# Designing a minibinder for the KH domain of Era

The target is the type-2 KH domain of the GTPase Era from Fusobacterium nucleatum subsp. nucleatum.

Target sequence: TRDEIPHSVAIEIINVERKEGKKDKFDINIYVERDSQKGIIIGKDGKMLKEIGVEARKEIEELLGEKIYLGLWVKVKD

Starting binder: MIFREIVRQLLFAVRVYRSARRWYKRNARKGVKDIVVTVREDPDDGTVYVRIEFIEDPDGTLRVEEFVFRVNIDDEDLDDEFFDKVFREQ

All structures and changes in binding described here are computed predictions, not measurements.

## Step 1: I6R/Y17F/V39D

If I6R/Y17F/V39D were made, would binding to the target suffer? Yes, predicted binding would suffer badly. In the binder's first helix, R6 trades target I41 for V9, while F17 keeps target F26 but shifts from V16 to N15. In the first strand, D39 retains the backbone hydrogen bond to target I11 but loses valine's side-chain contact. Placing charges against greasy surfaces is a plausible cost, though the substitutions are not separated. The starting binder remains the working design.

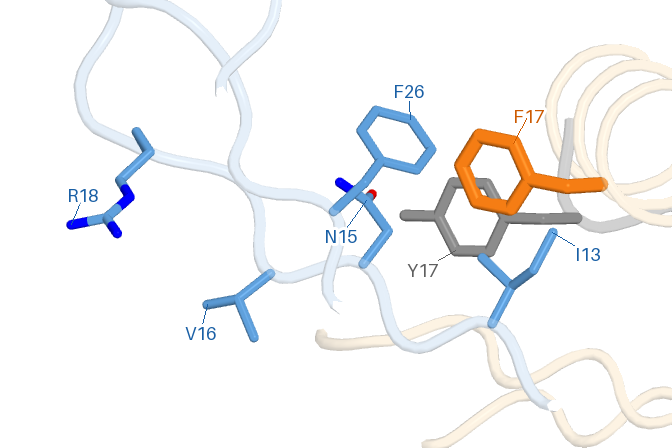
Y17F near target N15, V16 and F26, with the old side chain gray, the new one orange and target residues blue. Each close-up shows one of several predicted models, with close polar atoms joined by dashes; the discussion ignores those that don't recur across predictions.

## Step 2: F3L/V14Y/V36W

Does F3L/V14Y/V36W bring about stronger binding than that of the working design? No, predicted binding weakens. The smaller L3 loses target E55, and W36 moves from target E12 to I14. Y14 meets the same hydrophobic pocket as valine, formed by target F26, I60, L63 and L64, but binder L11 and R18 both lose L63. Tyrosine's bulk may push the helix away. The set is dropped.

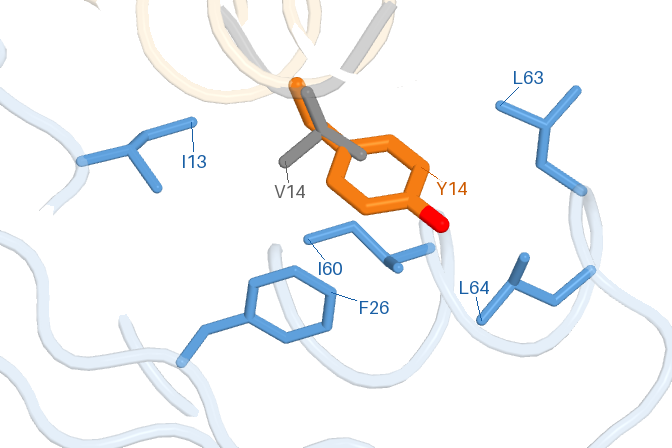
V14Y among target I13, F26, I60, L63 and L64.

## Step 3: V7L/Q9L/E41G

Is the V7L/Q9L/E41G variant a stronger binder? No, it is predicted to bind about as well. On the helix, L7 exchanges target I52 for A56, and L9 adds target V9 to its I11 contact. Strand position 41 stays peripheral. Binder L10 and L11 lose some hydrophobic contacts, perhaps offsetting the gains. The working design stands.

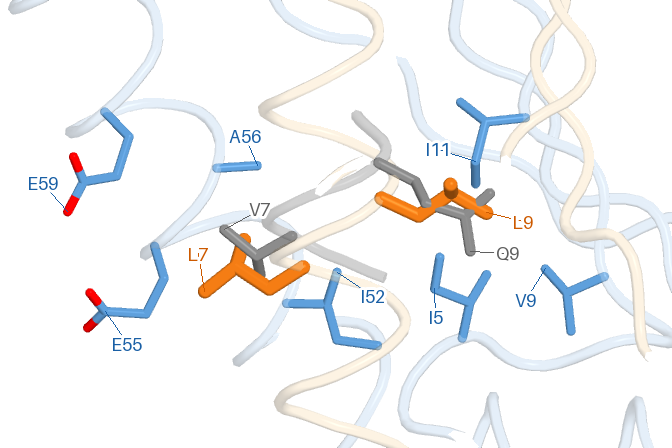
V7L and Q9L beside target V9, I11, I52, E55 and A56.

## Step 4: D34N

Is it true that D34N would impair recognition of the target? Not true; predicted recognition improves. D34, in the binder's first strand, only grazes target N15, whereas N34 hydrogen-bonds to the backbone of target I14. Asparagine is similar in size but uncharged, and its amide can donate a hydrogen bond, which probably helps secure this end of the paired strands. D34N enters the working design.

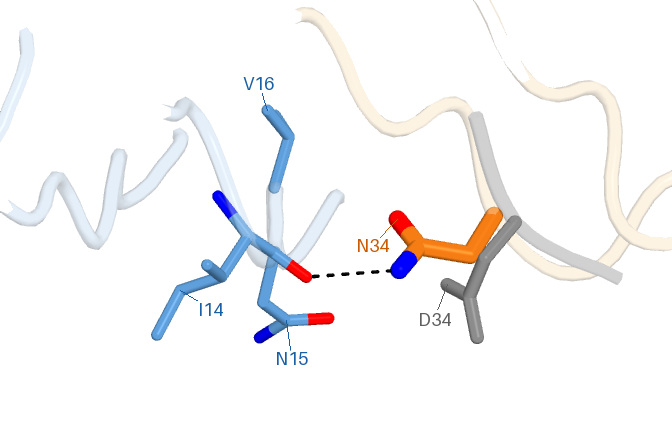
D34N beside target I14, N15 and V16.

## Step 5: V39A

Is the binder worse after V39A than the working design is? No, its predicted binding is about the same. Alanine gives up side-chain contact with target I11 but preserves the backbone hydrogen bond. This suggests that strand pairing matters more here than valine's hydrophobic bulk. V39 stays.

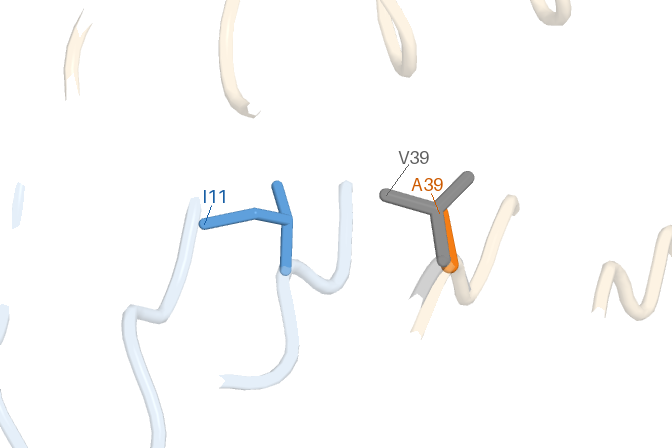
V39A opposite target I11.

## Step 6: V14Y/R15L/V39L

If V14Y/R15L/V39L were made, would binding suffer? Yes, predicted binding would fall sharply. Y14 loses valine's contact with target I13, and L15 no longer reaches target L63. L39 keeps both kinds of contact with target I11. As in step 2, binder R18 loses its hydrogen bond to the L63 backbone, again suggesting that tyrosine crowds the pocket, although the other substitutions may contribute. None is kept.

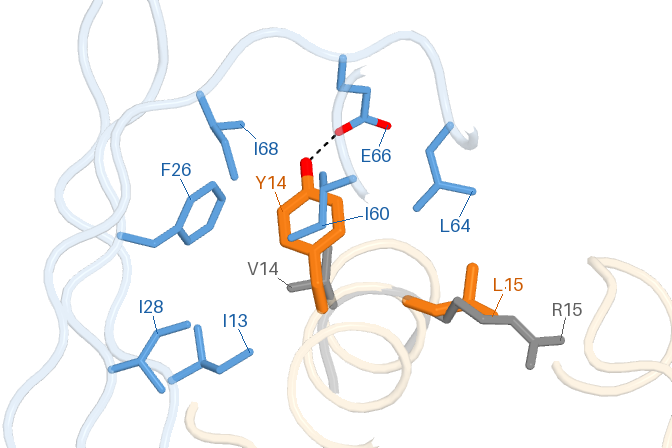
V14Y and R15L near target I13, F26, I60 and L64.

## Step 7: E5R/V39A/F67Y

Does E5R/V39A/F67Y bring about stronger binding? No; predicted binding matches the working design. E5 only brushes target H7, while R5 hydrogen-bonds to the backbone of target P6 and H7. A39 behaves as before, and position 67, in the third strand, stays off the interface. Hydrogen bonds to this target loop may gain little because they compete with water. Nothing is carried forward.

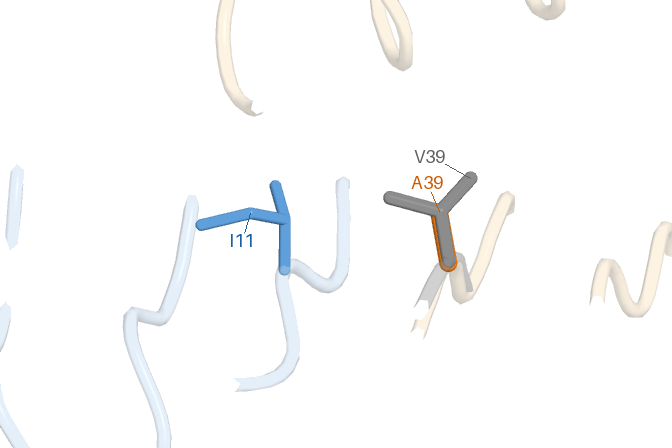
V39A next to target I11.

## Step 8: L11N/R21K/N34R

Is the L11N/R21K/N34R variant a stronger binder? No, it is predicted to be weaker. N11 hydrogen-bonds to target E59 but gives up leucine's contacts with I60 and L63. K21 loses touch with target R18. R34 rests against target I14 without the backbone hydrogen bond, so undoing the gain of step 4 probably accounts for part of the decline. The set is discarded.

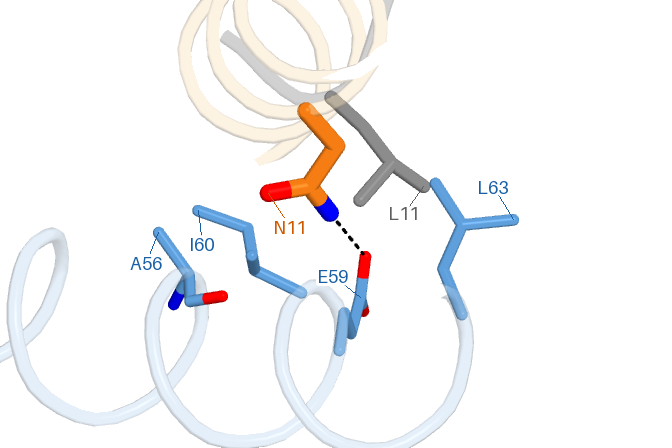
L11N facing target A56, E59, I60 and L63.

## Step 9: F3N/V14A/V39Y

Is it true that F3N/V14A/V39Y would impair recognition? True, predicted recognition is impaired. F3 spreads across target M48, E51, I52 and E55, but the small, polar N3 reaches only I52. A14 scarcely meets the pocket that valine fills, while Y39 preserves the contacts with target I11. Lost hydrophobic coverage along the helix is a likely cause. The working design is unchanged.

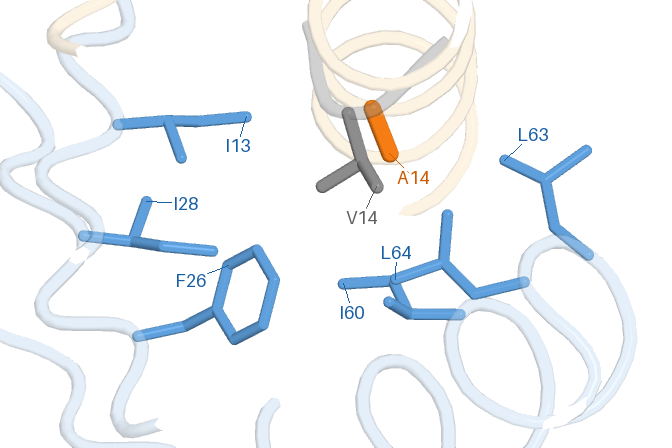
V14A near target I13, F26, I60, L63 and L64.

## Step 10: Q90N

Is the binder worse after Q90N? No, it is expected to bind about the same. Neither amide makes lasting contact with the target from the binder's C-terminus, so shortening the side chain has little to disturb. Q90 stays.

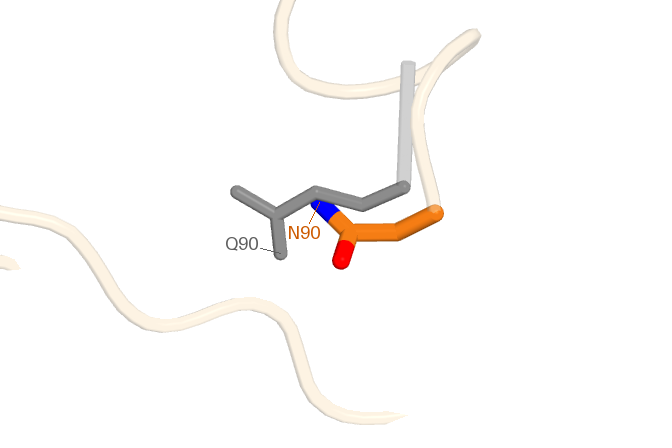
Q90N, with no target residue close enough to be drawn.

## Step 11: L11V/I35T/V39S

If L11V/I35T/V39S were made, would binding suffer? No, predicted binding would hold steady. V11 keeps target E59 but loses I60 and L63, while neighboring binder L10 gains target I30 and A56, possibly compensating. T35, like isoleucine, only skims target I13. S39 keeps just the backbone bond to target I11, as alanine does. The set is not adopted.

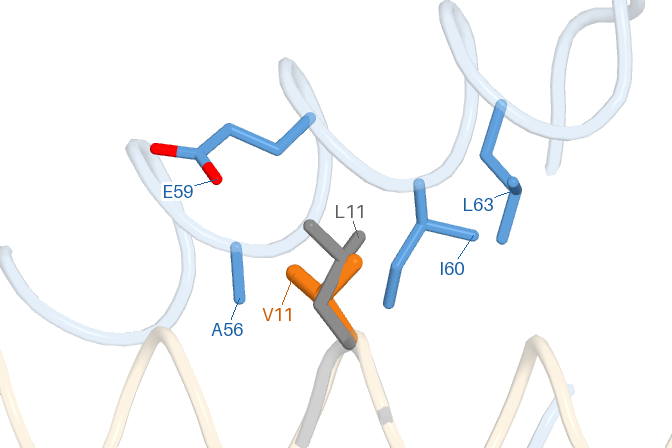
L11V beside target A56, E59, I60 and L63.

## Step 12: T38K

Does T38K bring about stronger binding? No; computed binding matches the working design. Threonine in the binder's strand hardly reaches target I11 and E12, while lysine lies against E12. The charges are complementary, but no salt bridge appears, which may explain the lack of benefit. T38 stays.

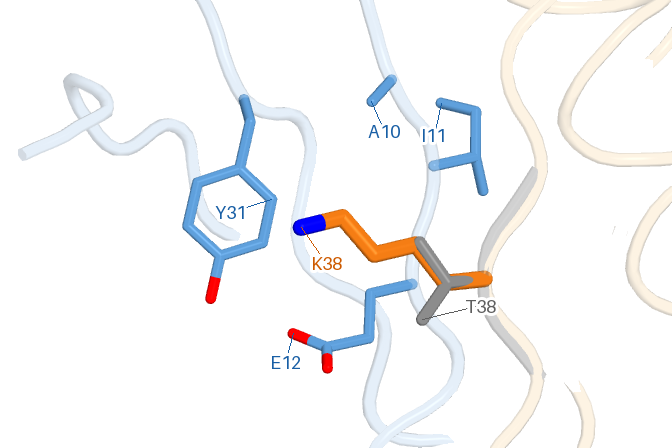
T38K near target A10, I11, E12 and Y31.

## Step 13: R40I

Is the R40I variant a stronger binder? No, it is predicted to bind about as well. Isoleucine keeps arginine's contact with target A10 and removes a positive charge near target K77. Any relief from repulsion seems small, or is offset as binder V39 loses side-chain contact with target I11. R40 stays.

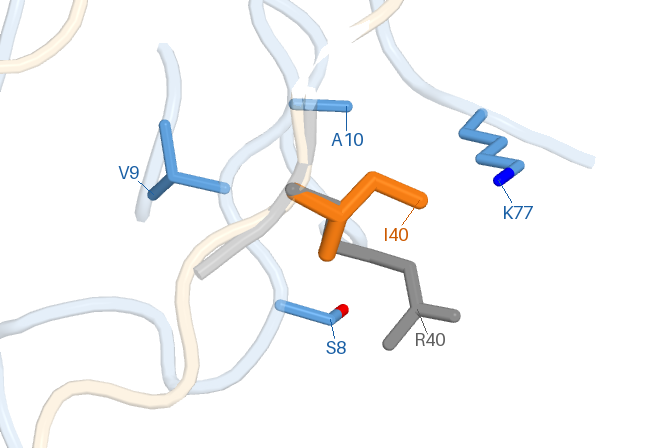
R40I near target S8, V9, A10 and K77.

## Step 14: I2L/Y17S/V39H

Is it true that I2L/Y17S/V39H would impair recognition? True, recognition is predicted to decline. L2 settles more firmly against target M48, and H39 keeps the contacts with target I11. However, S17 cannot cover target V16 and F26 as tyrosine does, and binder R18 loses its bond to the target L63 backbone. These losses plausibly outweigh a new salt bridge between binder K25 and target E17. The set is dropped.

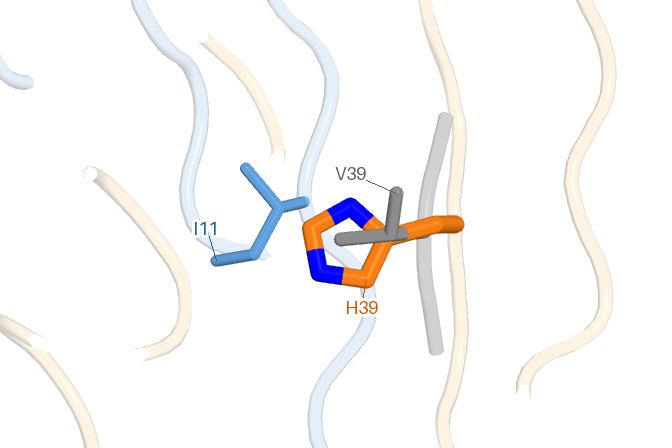
V39H opposite target I11.

## Step 15: E5Q/L10R/R15Q

Is the binder worse after E5Q/L10R/R15Q? No, predicted binding is about the same. Q5 gains target V9, and Q15 keeps target L63. R10 gives up leucine's contacts with target I11 and L72, but keeps I28, gains A56 and forms a salt bridge with E59. Arginine's long chain may supply hydrophobic contact while its charged tip finds a partner. The working design stands.

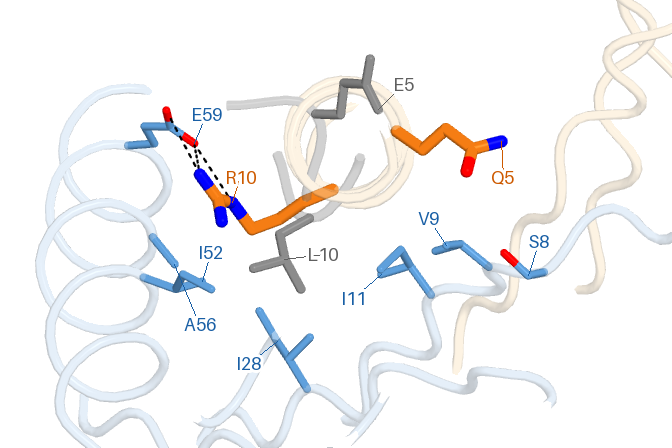
L10R and E5Q near target V9, I11, I28, A56 and E59.

## Step 16: R21M

If R21M were made, would binding suffer? No, it is expected to hold steady. Binder R21 lies against target R18 despite their like charges. Methionine removes the repulsion but also most of the contact, and the two effects may cancel. R21 stays.

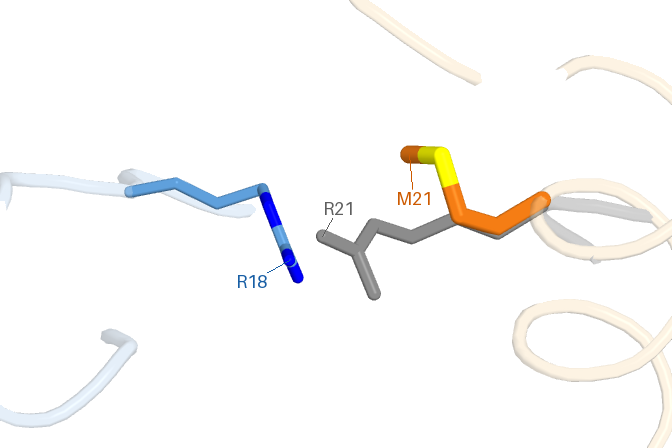
R21M beside target R18.

## Step 17: L11V/S19N/V36I

Does L11V/S19N/V36I bring about stronger binding? Yes, stronger binding is predicted. V11 again keeps only target E59, with binder L10 gaining target A56. Helix position 19 remains off the interface, while I36 turns valine's glancing strand contacts into a firm one with target E12. That may help, but the contacts do not single out a cause, and L11V also appears in the neutral step 11. All three substitutions are kept.

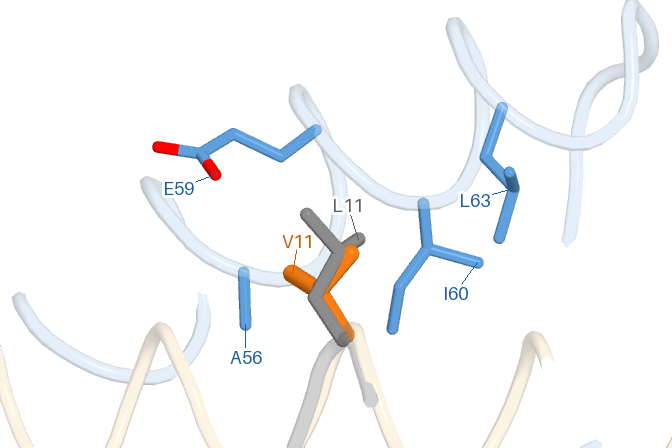
L11V facing target A56, E59, I60 and L63.

## What this target wants from a binder

The best design overall carries L11V/S19N/D34N/V36I. It is predicted to bind better than the start, with a confidently modelled interface.

Final binder: MIFREIVRQLVFAVRVYRNARRWYKRNARKGVKNIIVTVREDPDDGTVYVRIEFIEDPDGTLRVEEFVFRVNIDDEDLDDEFFDKVFREQ

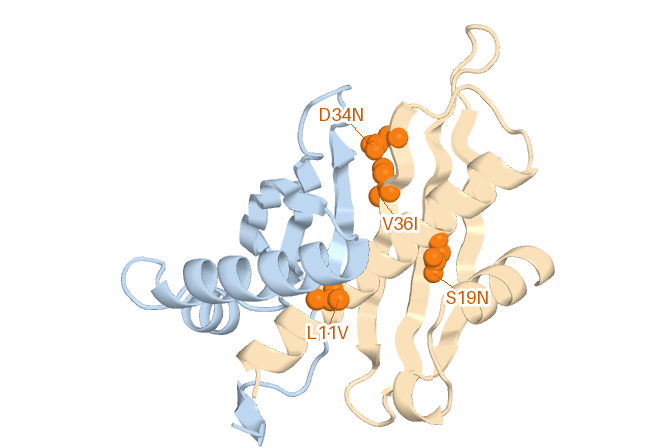
The final complex, with the target pale blue, the binder pale orange and the side chains that differ from the start as orange spheres.

The predictions favor a helix that fills the target's hydrophobic groove. Binder F3, I6 and V7 gather around target I52, L10 and A13 cover target I11, and V14 fits among target F26, I60 and L64. Beyond them, binder Y17 covers target V16 and F26, and R18 hydrogen-bonds to the target L63 backbone. A large aromatic at position 3, a medium hydrophobe at 14 and tyrosine at 17 look safest, though replacements were tested only in combinations. Position 11 accepts valine.

The predictions also favor a strand paired with the target's, with binder V37 and V39 bonded to the backbone of target I13 and I11. Asparagine at 34 gives the only gain traced to a single substitution, and isoleucine suits 36. Position 39 tolerates valine, alanine or serine, while larger or charged residues appear there only in variants predicted to be weaker.

The models argue against overfilling or emptying the pocket at position 14, losing the N34 hydrogen bond, and adding charge to the groove without a partner. Changes at the margins, such as positions 21, 38 and 40, offer little predicted gain.